Researcher: The target is ribonuclease Z from Oscillospiraceae: MNLIVVLDDRNGMLFNHRRQSRDRVLTDRILEISGGKLTVDSYTAELFDKTSADLQICANPLLTAKQGDWCFLETLSPAPVVQKIEKLVVYRWNRIYPSDLKFDLDLSVMKQISTTDFAGFSHEKITEEVYLP

The starting antibody Fv, numbered sequentially along each chain, is: VH: QVQLVQSGAEVKKPGSSVKVSCKASGYTISDKLLHWVRQAPGQGLEWIGWIFSKYGATEYNEKFKGKATITADESTNTAYMELSSLRSEDTAVYYCAREDSPRPLYYWGQGTLVTVSS VL: DIQMTQSPSTLSASVGDRVTITCRSSQSLLFLDGNNFLEWYQQKPGKAPKLLIYKASTLQSGVPARFSGSGSGTEFTLTISSLQPDDFATYYCFQSHDEPLTFGQGTKVEVK

Predicted starting complex, target first:
Amino acid sequence: MNLIVVLDDRNGMLFNHRRQSRDRVLTDRILEISGGKLTVDSYTAELFDKTSADLQICANPLLTAKQGDWCFLETLSPAPVVQKIEKLVVYRWNRIYPSDLKFDLDLSVMKQISTTDFAGFSHEKITEEVYLP
Amino acid sequence: QVQLVQSGAEVKKPGSSVKVSCKASGYTISDKLLHWVRQAPGQGLEWIGWIFSKYGATEYNEKFKGKATITADESTNTAYMELSSLRSEDTAVYYCAREDSPRPLYYWGQGTLVTVSS
Amino acid sequence: DIQMTQSPSTLSASVGDRVTITCRSSQSLLFLDGNNFLEWYQQKPGKAPKLLIYKASTLQSGVPARFSGSGSGTEFTLTISSLQPDDFATYYCFQSHDEPLTFGQGTKVEVK
């Protein structure tokens, strides 16, 4: 699977049963890189207009996503399924938020193949990092 | 016991600024989210934003971005909200409220009336 | 943004009446753990709001048992089973599911 996550500066993902932040420019970028087809849980599905995205909505996107699928993950750590990852796209808020779920995948064993900065709608700078196993 | 005590009522002219304080007792202000909420006279409640001062983190309702600035001083255990470029529409009672997960707005300050008139 | 719509805006009631207030959200407030992140607040004139119910149906400690919350997804109800003199107030629903956090416009419960 191709995996997308969005992290704060401390690798935080979630706080108090809600996402740390949101940005419509980032949401549009995620649809662009995934070709408009995503595997997501029902919470993350609410970020997308169902008329502009082909969503596979499921309880655990990490178990449901197949080879070549794009999975956008906000609510779980992918560490248990690291061998299933074909490409990892990390977006960074470039801020620190409160967090009670951390991204715990070891990026030091992966090859970073690109980094790109762009302006968000409500975030001054969002950083896209692309990794291969 | 947790208490939030806010500064007194303010009367301000249009174009000026105001800084409302919220002094916490019974906990360390850096340990919990502190929210700000407003209520215009005879109107409902609006969420302004929050601060988590442990990490210098803030979030704002987009409606108040550029209008409100939320800060904290850990040495005095006090949060602040500054409103800039005041207009008559900014006349409201302003509350601070602390999150107590899973309860988002559990402990409330007594409110601070800010009146903007010429 | 999640819009919260309360109904009615005002209701007149007598002591002993069963009072029902509804709140509708523009998006589901149901989280993956089965909880709905919707709260009910009571506010009296000149006072800060007081939490009555959180997670749609969990009664806050110290709140009288005549208050109850129900609903899931996009529709929620606050019920006062037998209205007491202390219950004449304004009631707000509030969602803590996604930012910006939003209130309903309020429901004023007045003496008939």
């Amino acid at each position: 699977m191709n995996l997308i996550v969005v992290l704060d500066d401390r690798n935080g993902m979630l706080f108090n049963h809600r996402r740390q932040s949101r940005d419509r420019v980032l949401t549009d970028r995620i649809l662009e890189i995934s070709g408009g087809k995503l595997t997501v849980d029902s919470y993350t599905a609410e970020l997308f207009d169902k008329t502009s995205a082909d969503l596979q909505i499921c309880a655990n996107p990490l178990l449901t996503a197949k080879q070549g699928d794009w999975c956008f993950l906000e609510t779980l750590s992918p560490a248990p399924v690291v061998q299933k990852i074909e490409k990892l796209v990390v977006y960074r808020w470039n801020r620190i938020y409160p967090s009670d779920l951390k991204f715990d995948l070891d990026l030091s064993v992966m090859k970073q193949i690109s980094t790109t900065d762009f302006a968000g709608f409500s975030h001054e700078k969002i950083t896209e990092e692309v990794y291969l196993p | 016991q947790v208490q939030l005590v806010q500064s007194g009522a303010e009367v301000k002219k249009p174009g000026s600024s105001v800084k409302v304080s919220c002094k916490a007792s019974g906990y360390t202000i850096s340990d919990k989210l502190l929210h700000w909420v407003r209520q215009a006279p005879g109107q409902g409640l609006e969420w302004i934003g929050w601060i988590f001062s442990k990490y210098g983190a803030t979030e704002y309702n987009e409606k108040f971005k550029g209008k409100a600035t939320i800060t904290a001083d850990e040495s005095t255990n006090t949060a602040y909200m500054e409103l800039s470029s005041l207009r008559s529409e900014d006349t409201a009672v302003y509350y601070c409220a602390r999150e107590d997960s899973p309860r988002p707005l559990y402990y409330w300050g007594q409110g601070t009336l800010v009146t903007v008139s010429s | 943004d999640i819009q919260m719509t309360q109904s009615p805006s005002t209701l007149s009631a007598s002591v002993g009446d069963r009072v029902t207030i509804t709140c509708r959200s523009s998006q589901s407030l149901l989280f993956l753990d089965g909880n709905n992140f919707l709260e009910w607040y009571q506010q009296k004139p000149g006072k800060a709001p007081k939490l009555l119910i959180y997670k749609a149906s969990t009664l806050q400690s110290g709140v009288p048992a005549r208050f109850s919350g129900s609903g899931s997804g996009t529709e929620f109800t606050l019920t006062i089973s037998s209205l007491q003199p202390d219950d004449f107030a304004t009631y707000y629903c509030f969602q803590s599911h996604d930012e910006p956090l939003t209130f309903g416009q309020g429901t004023k419960v007045e003496v008939k």

Modeller: All structures and binding outcomes here are computed predictions, not laboratory measurements.

Researcher: Light L32, in CDR-L1, rests against the target's D41 and T75. Is the L32I variant predicted to be the better binder?

Modeller: No, predicted comparable. Isoleucine reaches the same residues, as suits a similarly sized hydrophobic group, though light D33 loses its hydrogen bond to target H17. The starting sequence remains the working design.

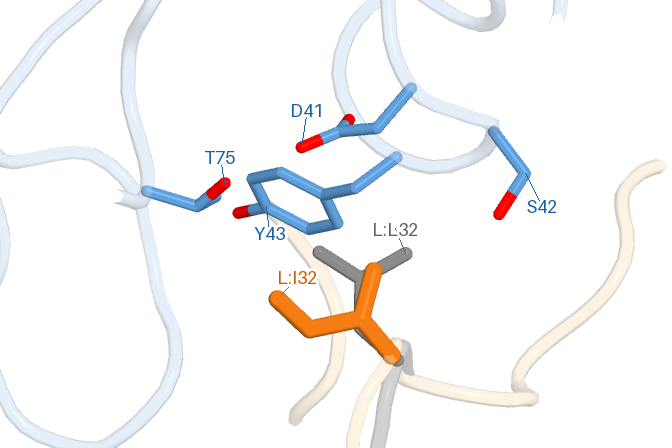
Light L32I near target D41 and T75, with the old side chain gray, the new one orange and target residues blue. In every panel, a dashed line is a polar contact in that particular model; the text counts only contacts that most of the models share.

Researcher: Heavy Y55, in CDR-H2, hydrogen-bonds to target R10 and lies against R10 and I96. Does Y55R push affinity up or down?

Modeller: Far down, in the prediction, and the variant has no reliable placement on the target. Trading an aromatic ring for a positive charge beside R10 probably costs packing and adds repulsion.

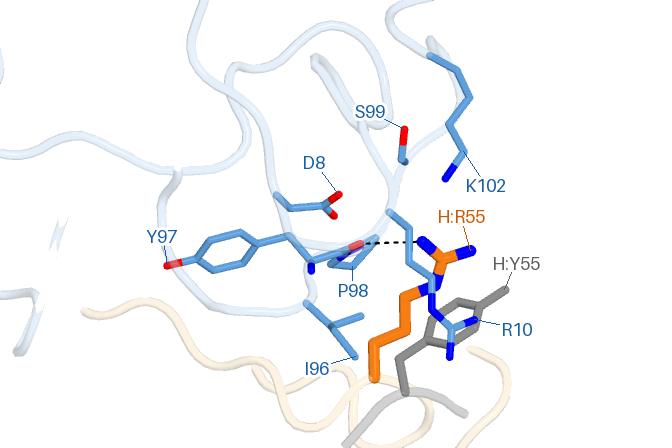
Heavy Y55R with target residues including R10, I96, Y97 and P98.

Researcher: Heavy S101, in CDR-H3, hydrogen-bonds to target N16. Would S101N be a step backward?

Modeller: No, the prediction is more like standing still. Asparagine keeps the bond and adds contact with N16. Elsewhere, light D98 settles against target R19, while heavy E59 loses contact with target Y97 and light D33 loses its bond to H17. Exchanging small polar residues seems to offer little, so serine stays.

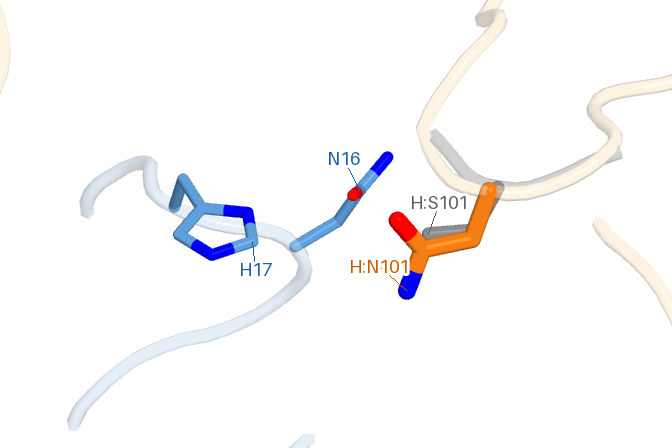
Heavy S101N beside target N16 and H17.

Researcher: Light F37, in CDR-L1, sits against target H17. Following F37R, how does the binder compare with the working design?

Modeller: It is predicted to bind worse. Arginine hydrogen-bonds to the backbone of target N16, but gives up the ring contact with H17 and brings its charge close to target R18. Heavy Y55 also loses its bond to R10. These costs likely outweigh the new bond and some added CDR-H2 packing.

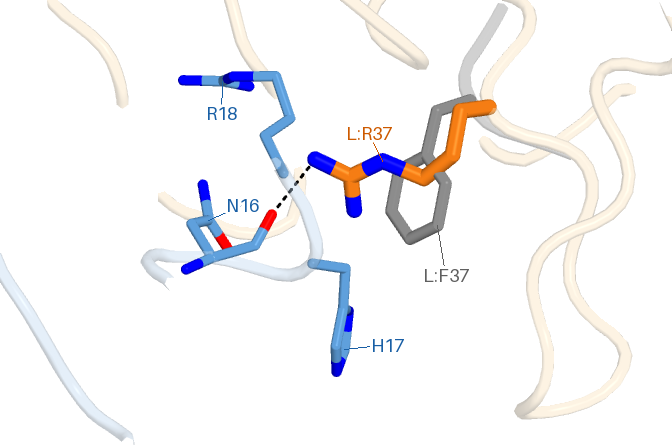
Light F37R near target N16, H17 and R18.

Researcher: Back to heavy S101 and its hydrogen bond to target N16. Would S101F disrupt binding?

Modeller: No, it greatly enhances predicted binding, and this becomes the working design. Phenylalanine gives up the bond but lies against both N16 and H17. Heavy F52 also gains contact with target F15, while heavy Y55 loses its bond to R10. Since asparagine made little difference, I infer that this spot rewards a broad nonpolar surface more than a hydrogen bond.

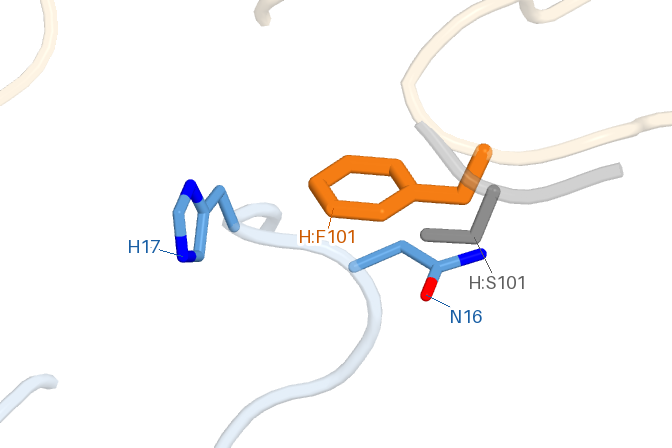
Heavy S101F alongside target N16 and H17.

Researcher: In this working design, heavy Y55 leans on target I96. Is Y55K predicted to bind better?

Modeller: No, predicted far worse. The complex is too uncertain to read contacts from, but lysine, like arginine, would remove the ring and put a positive charge near target R10.

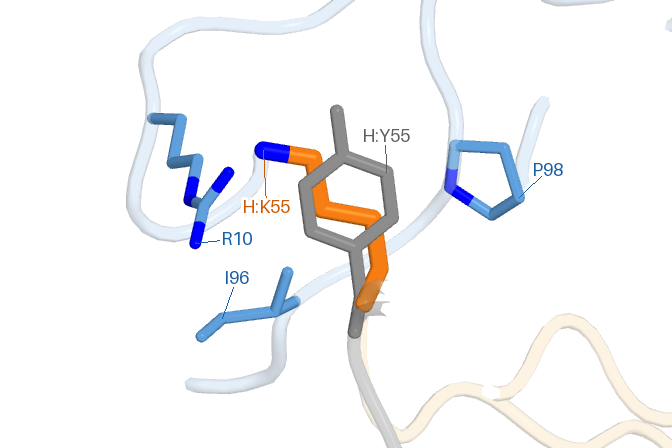
Heavy Y55K overlaid on the earlier design's pose, with target R10, I96 and P98.

Researcher: And heavy Y55R, replacing that same tyrosine against I96 now that heavy F101 is present? Does affinity go up or down?

Modeller: Sharply down again, as modelled, with no dependable binding arrangement. The gain in CDR-H3 apparently cannot compensate for arginine here.

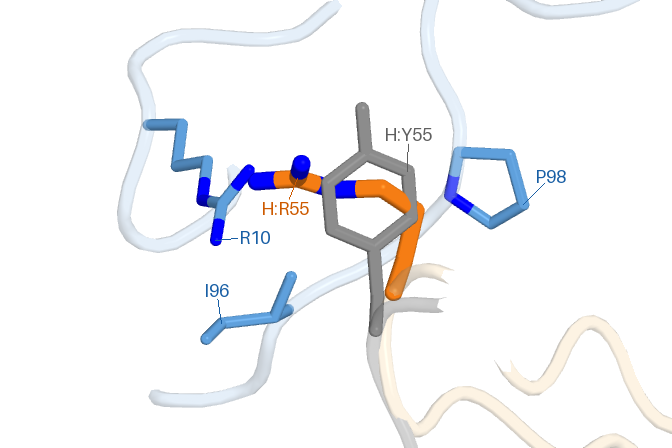
Heavy Y55R superimposed on the earlier design's pose, with target R10, I96 and P98.

Researcher: Heavy L33, in CDR-H1, contacts target F15. Would L33E set the binder back?

Modeller: Yes, predicted binding worsens. Glutamate forms a salt bridge with target R18, as does light E99, but heavy E99 loses its own bridge to that arginine. The binder seems merely to reshuffle the partners of R18 while sacrificing a hydrophobic contact with F15. Leucine stays.

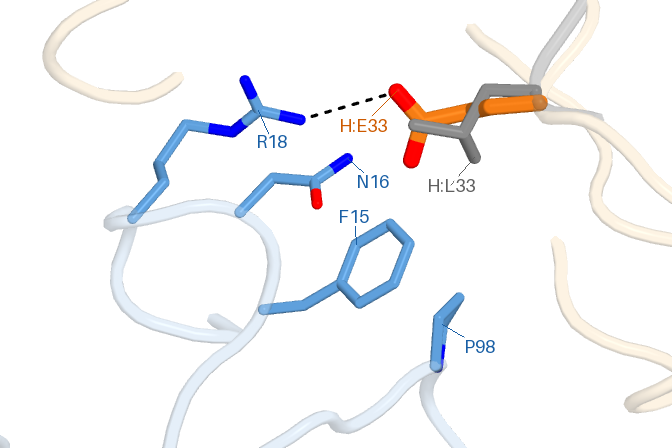
Heavy L33E among target F15, N16, R18 and P98.

Researcher: Light E99, in CDR-L3, only grazes target R18 and R22 in the working design. How does E99Q compare?

Modeller: It is predicted to bind better, so we carry it forward. The glutamine makes a backbone-mediated hydrogen bond with R22, while heavy F52 loses its contact with F15. Removing an acid near arginines might seem costly, but this one had no steady salt bridge left. A neutral amide may be easier to accommodate than a poorly paired charge.

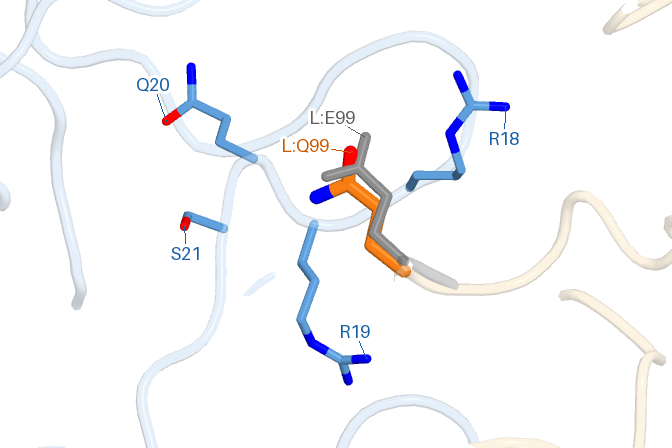
Light E99Q near target R18, R19, Q20 and S21.

Researcher: Light L32 now touches target Y43 as well as D41 and T75. Would L32I disrupt binding in this setting?

Modeller: No, predicted binding looks undisturbed. Isoleucine keeps D41 and T75 but loses Y43, while light F31 picks up T75, perhaps in compensation. With no clear gain, we keep leucine.

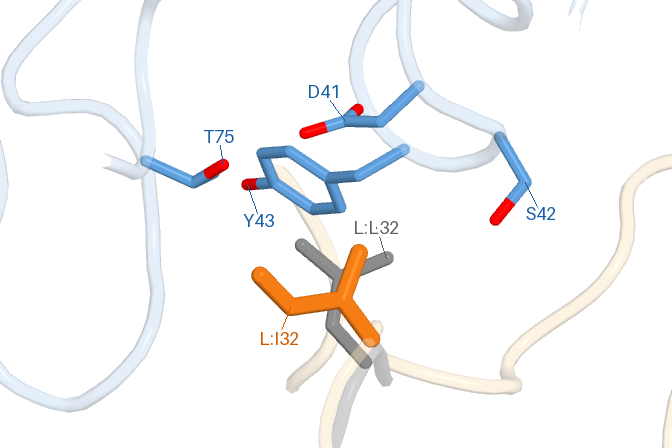
Light L32I with target D41, S42, Y43 and T75.

Researcher: Consider heavy I29F with light S28L/F37Y. Heavy I29 has no consistent target contact, light S28 brushes target E46, and light F37 lies against H17. Is this variant predicted to be the better binder?

Modeller: Yes, predicted better, and all three substitutions enter the working design. Light Y37 hydrogen-bonds to H17, and light D33 gains packing against that histidine. Heavy F29 still has no consistent contact, and light L28 only skims E46. Tyrosine plausibly helps by adding a polar group while keeping the ring and avoiding arginine's charge. But the substitutions come together, so none can take the credit alone.

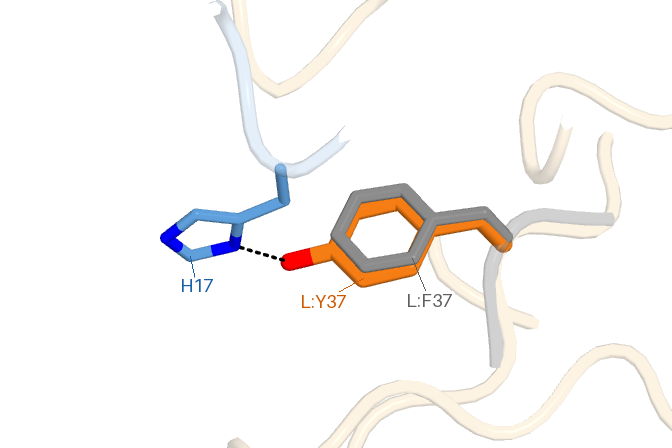
Light F37Y next to target H17.

Researcher: What about heavy Y55R/A57E with light F31W? Heavy Y55 now nestles against target R10, I96, Y97 and P98, heavy A57 is at the fringe of I96, Y97 and P98, and light F31 contacts H17 and Y43. Does affinity rise or fall?

Modeller: It is predicted to fall steeply. Heavy R55 retains only R10, with like charges close together, and heavy E57 touches I96. Light W31 keeps the old contacts, adds target L14 and T75, and hydrogen-bonds to H17. Meanwhile heavy E59 loses its hold on Y97, and light D33 its bond to H17. Y55R is the likely culprit, given its effect alone, and the other substitutions cannot be judged separately.

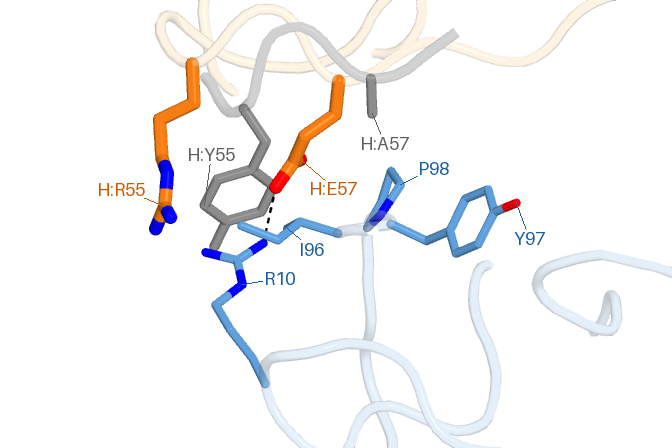
Heavy Y55R/A57E with target R10, I96, Y97 and P98.

Researcher: Heavy E99, in CDR-H3, hydrogen-bonds to target N16 and forms a salt bridge with R18. Would E99L be a step backward?

Modeller: Yes, a large one in the prediction. Leucine can make neither interaction and scarcely reaches N16. Heavy Y55 also loses contact with P98, and light L32 with Y43. Unlike nearby heavy 101, this position seems to depend on polar partnerships.

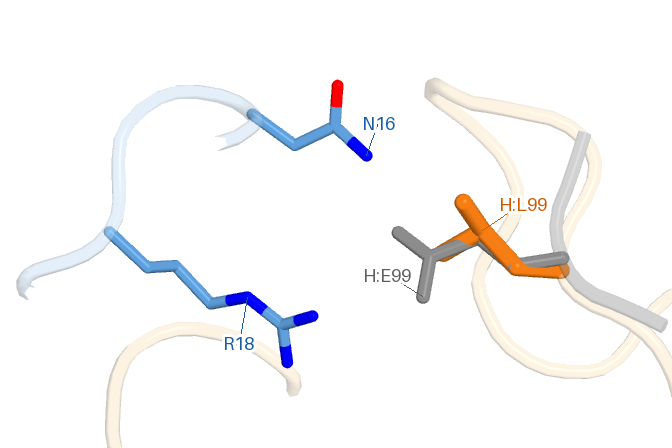
Heavy E99L beside target N16 and R18.

Researcher: Light Q27, in CDR-L1, makes only glancing contact with target E46. How does Q27G compare with the working design?

Modeller: It is expected to bind comparably. Glycine is just as peripheral, suggesting that the side chain contributes little. Contacts appear between heavy A57, E59 and E62 and target Y97, S21 and F121, respectively, but bring no clear benefit. Glutamine stays.

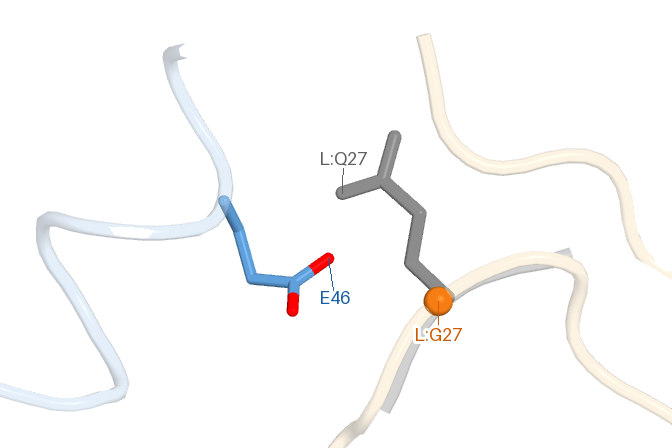
Light Q27G near target E46.

Researcher: Would heavy E99N disrupt binding? It puts a polar amide in place of the glutamate that engages target N16 and R18.

Modeller: Yes, predicted binding is severely disrupted, and the variant's position on the target is uncertain. Asparagine is shorter and uncharged. Taken with leucine, this suggests that polarity alone is insufficient and that glutamate's charge, reach or both matter.

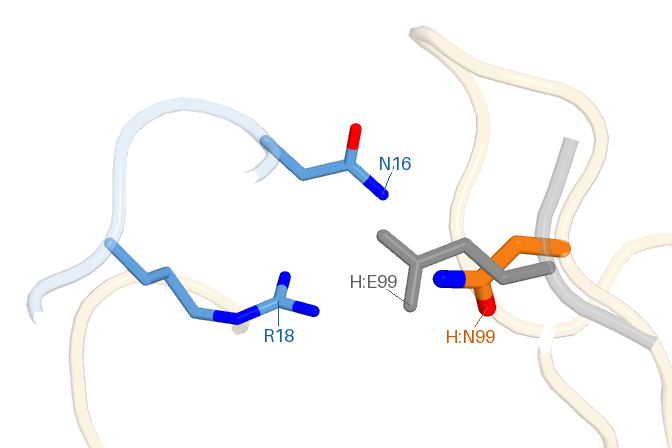
Heavy E99N placed on the earlier design's pose, with target N16 and R18.

Researcher: Heavy Y55G removes the side chain lying against target R10, I96, Y97 and P98. Is that variant predicted to bind better?

Modeller: No, predicted worse. Glycine keeps only a faint contact with I96. Heavy L33 gains contact with P98, and heavy W50 and F52 with Y97, apparently without making up the loss. Because glycine adds no charge, the tyrosine itself seems valuable, and the steeper drops with arginine and lysine fit an additional penalty for positive charge.

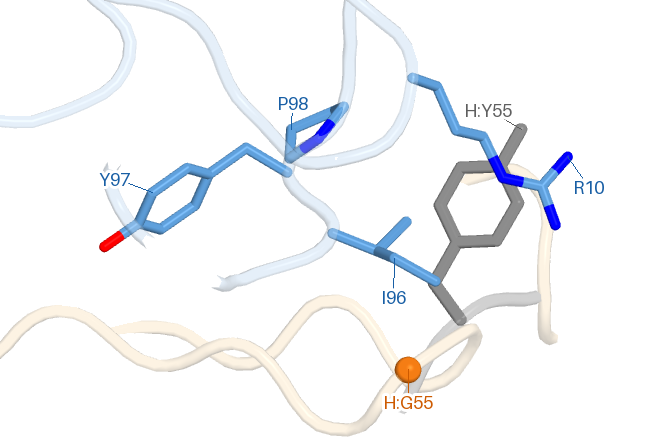
Heavy Y55G with target R10, I96, Y97 and P98.

Researcher: Which design comes out best overall?

Modeller: The one with heavy I29F/S101F and light S28L/F37Y/E99Q. It is predicted to bind far better than the start, with a confidently modelled interface. Its sequence is: VH: QVQLVQSGAEVKKPGSSVKVSCKASGYTFSDKLLHWVRQAPGQGLEWIGWIFSKYGATEYNEKFKGKATITADESTNTAYMELSSLRSEDTAVYYCAREDFPRPLYYWGQGTLVTVSS VL: DIQMTQSPSTLSASVGDRVTITCRSSQLLLFLDGNNYLEWYQQKPGKAPKLLIYKASTLQSGVPARFSGSGSGTEFTLTISSLQPDDFATYYCFQSHDQPLTFGQGTKVEVK

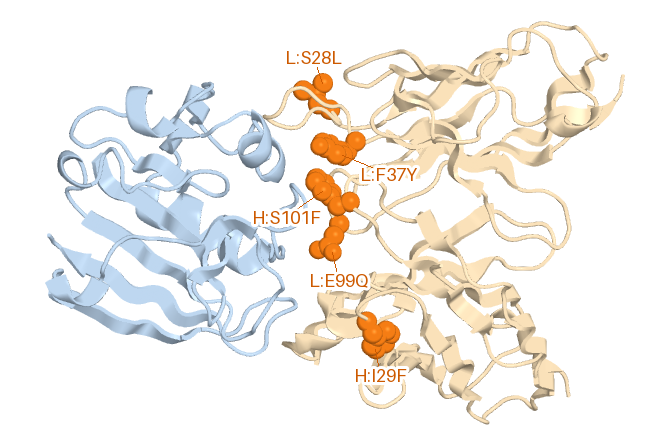
The final complex, with the target pale blue, the binder pale orange and side chains that differ from the start as orange spheres.

Researcher: What does this target want from a binder?

Modeller: The predictions favor close coverage of the target loop from F15 to R22. That means a hydrophobic residue at heavy 33 against F15, glutamate at heavy 99 for N16 and R18, and an aromatic ring at heavy 101 over N16 and H17. Light F31, D33 and Y37 surround H17, and light D98 pairs with R19 and R22, while light 99 does better as neutral glutamine.

To one side, they favor tyrosine at heavy 55 against target R10 and I96 through P98, with heavy W50 and F52 also on P98 and heavy E59 bonding to S21 and Y97. To the other, light H97 holds target Y43, and light 32 accepts leucine or isoleucine against D41 and T75.

The predictions argue against positive charges near target R10 or R18, against stripping away the heavy 55 ring or the heavy 99 acid, and against trading the hydrophobic contact on F15 for another acid competing for R18.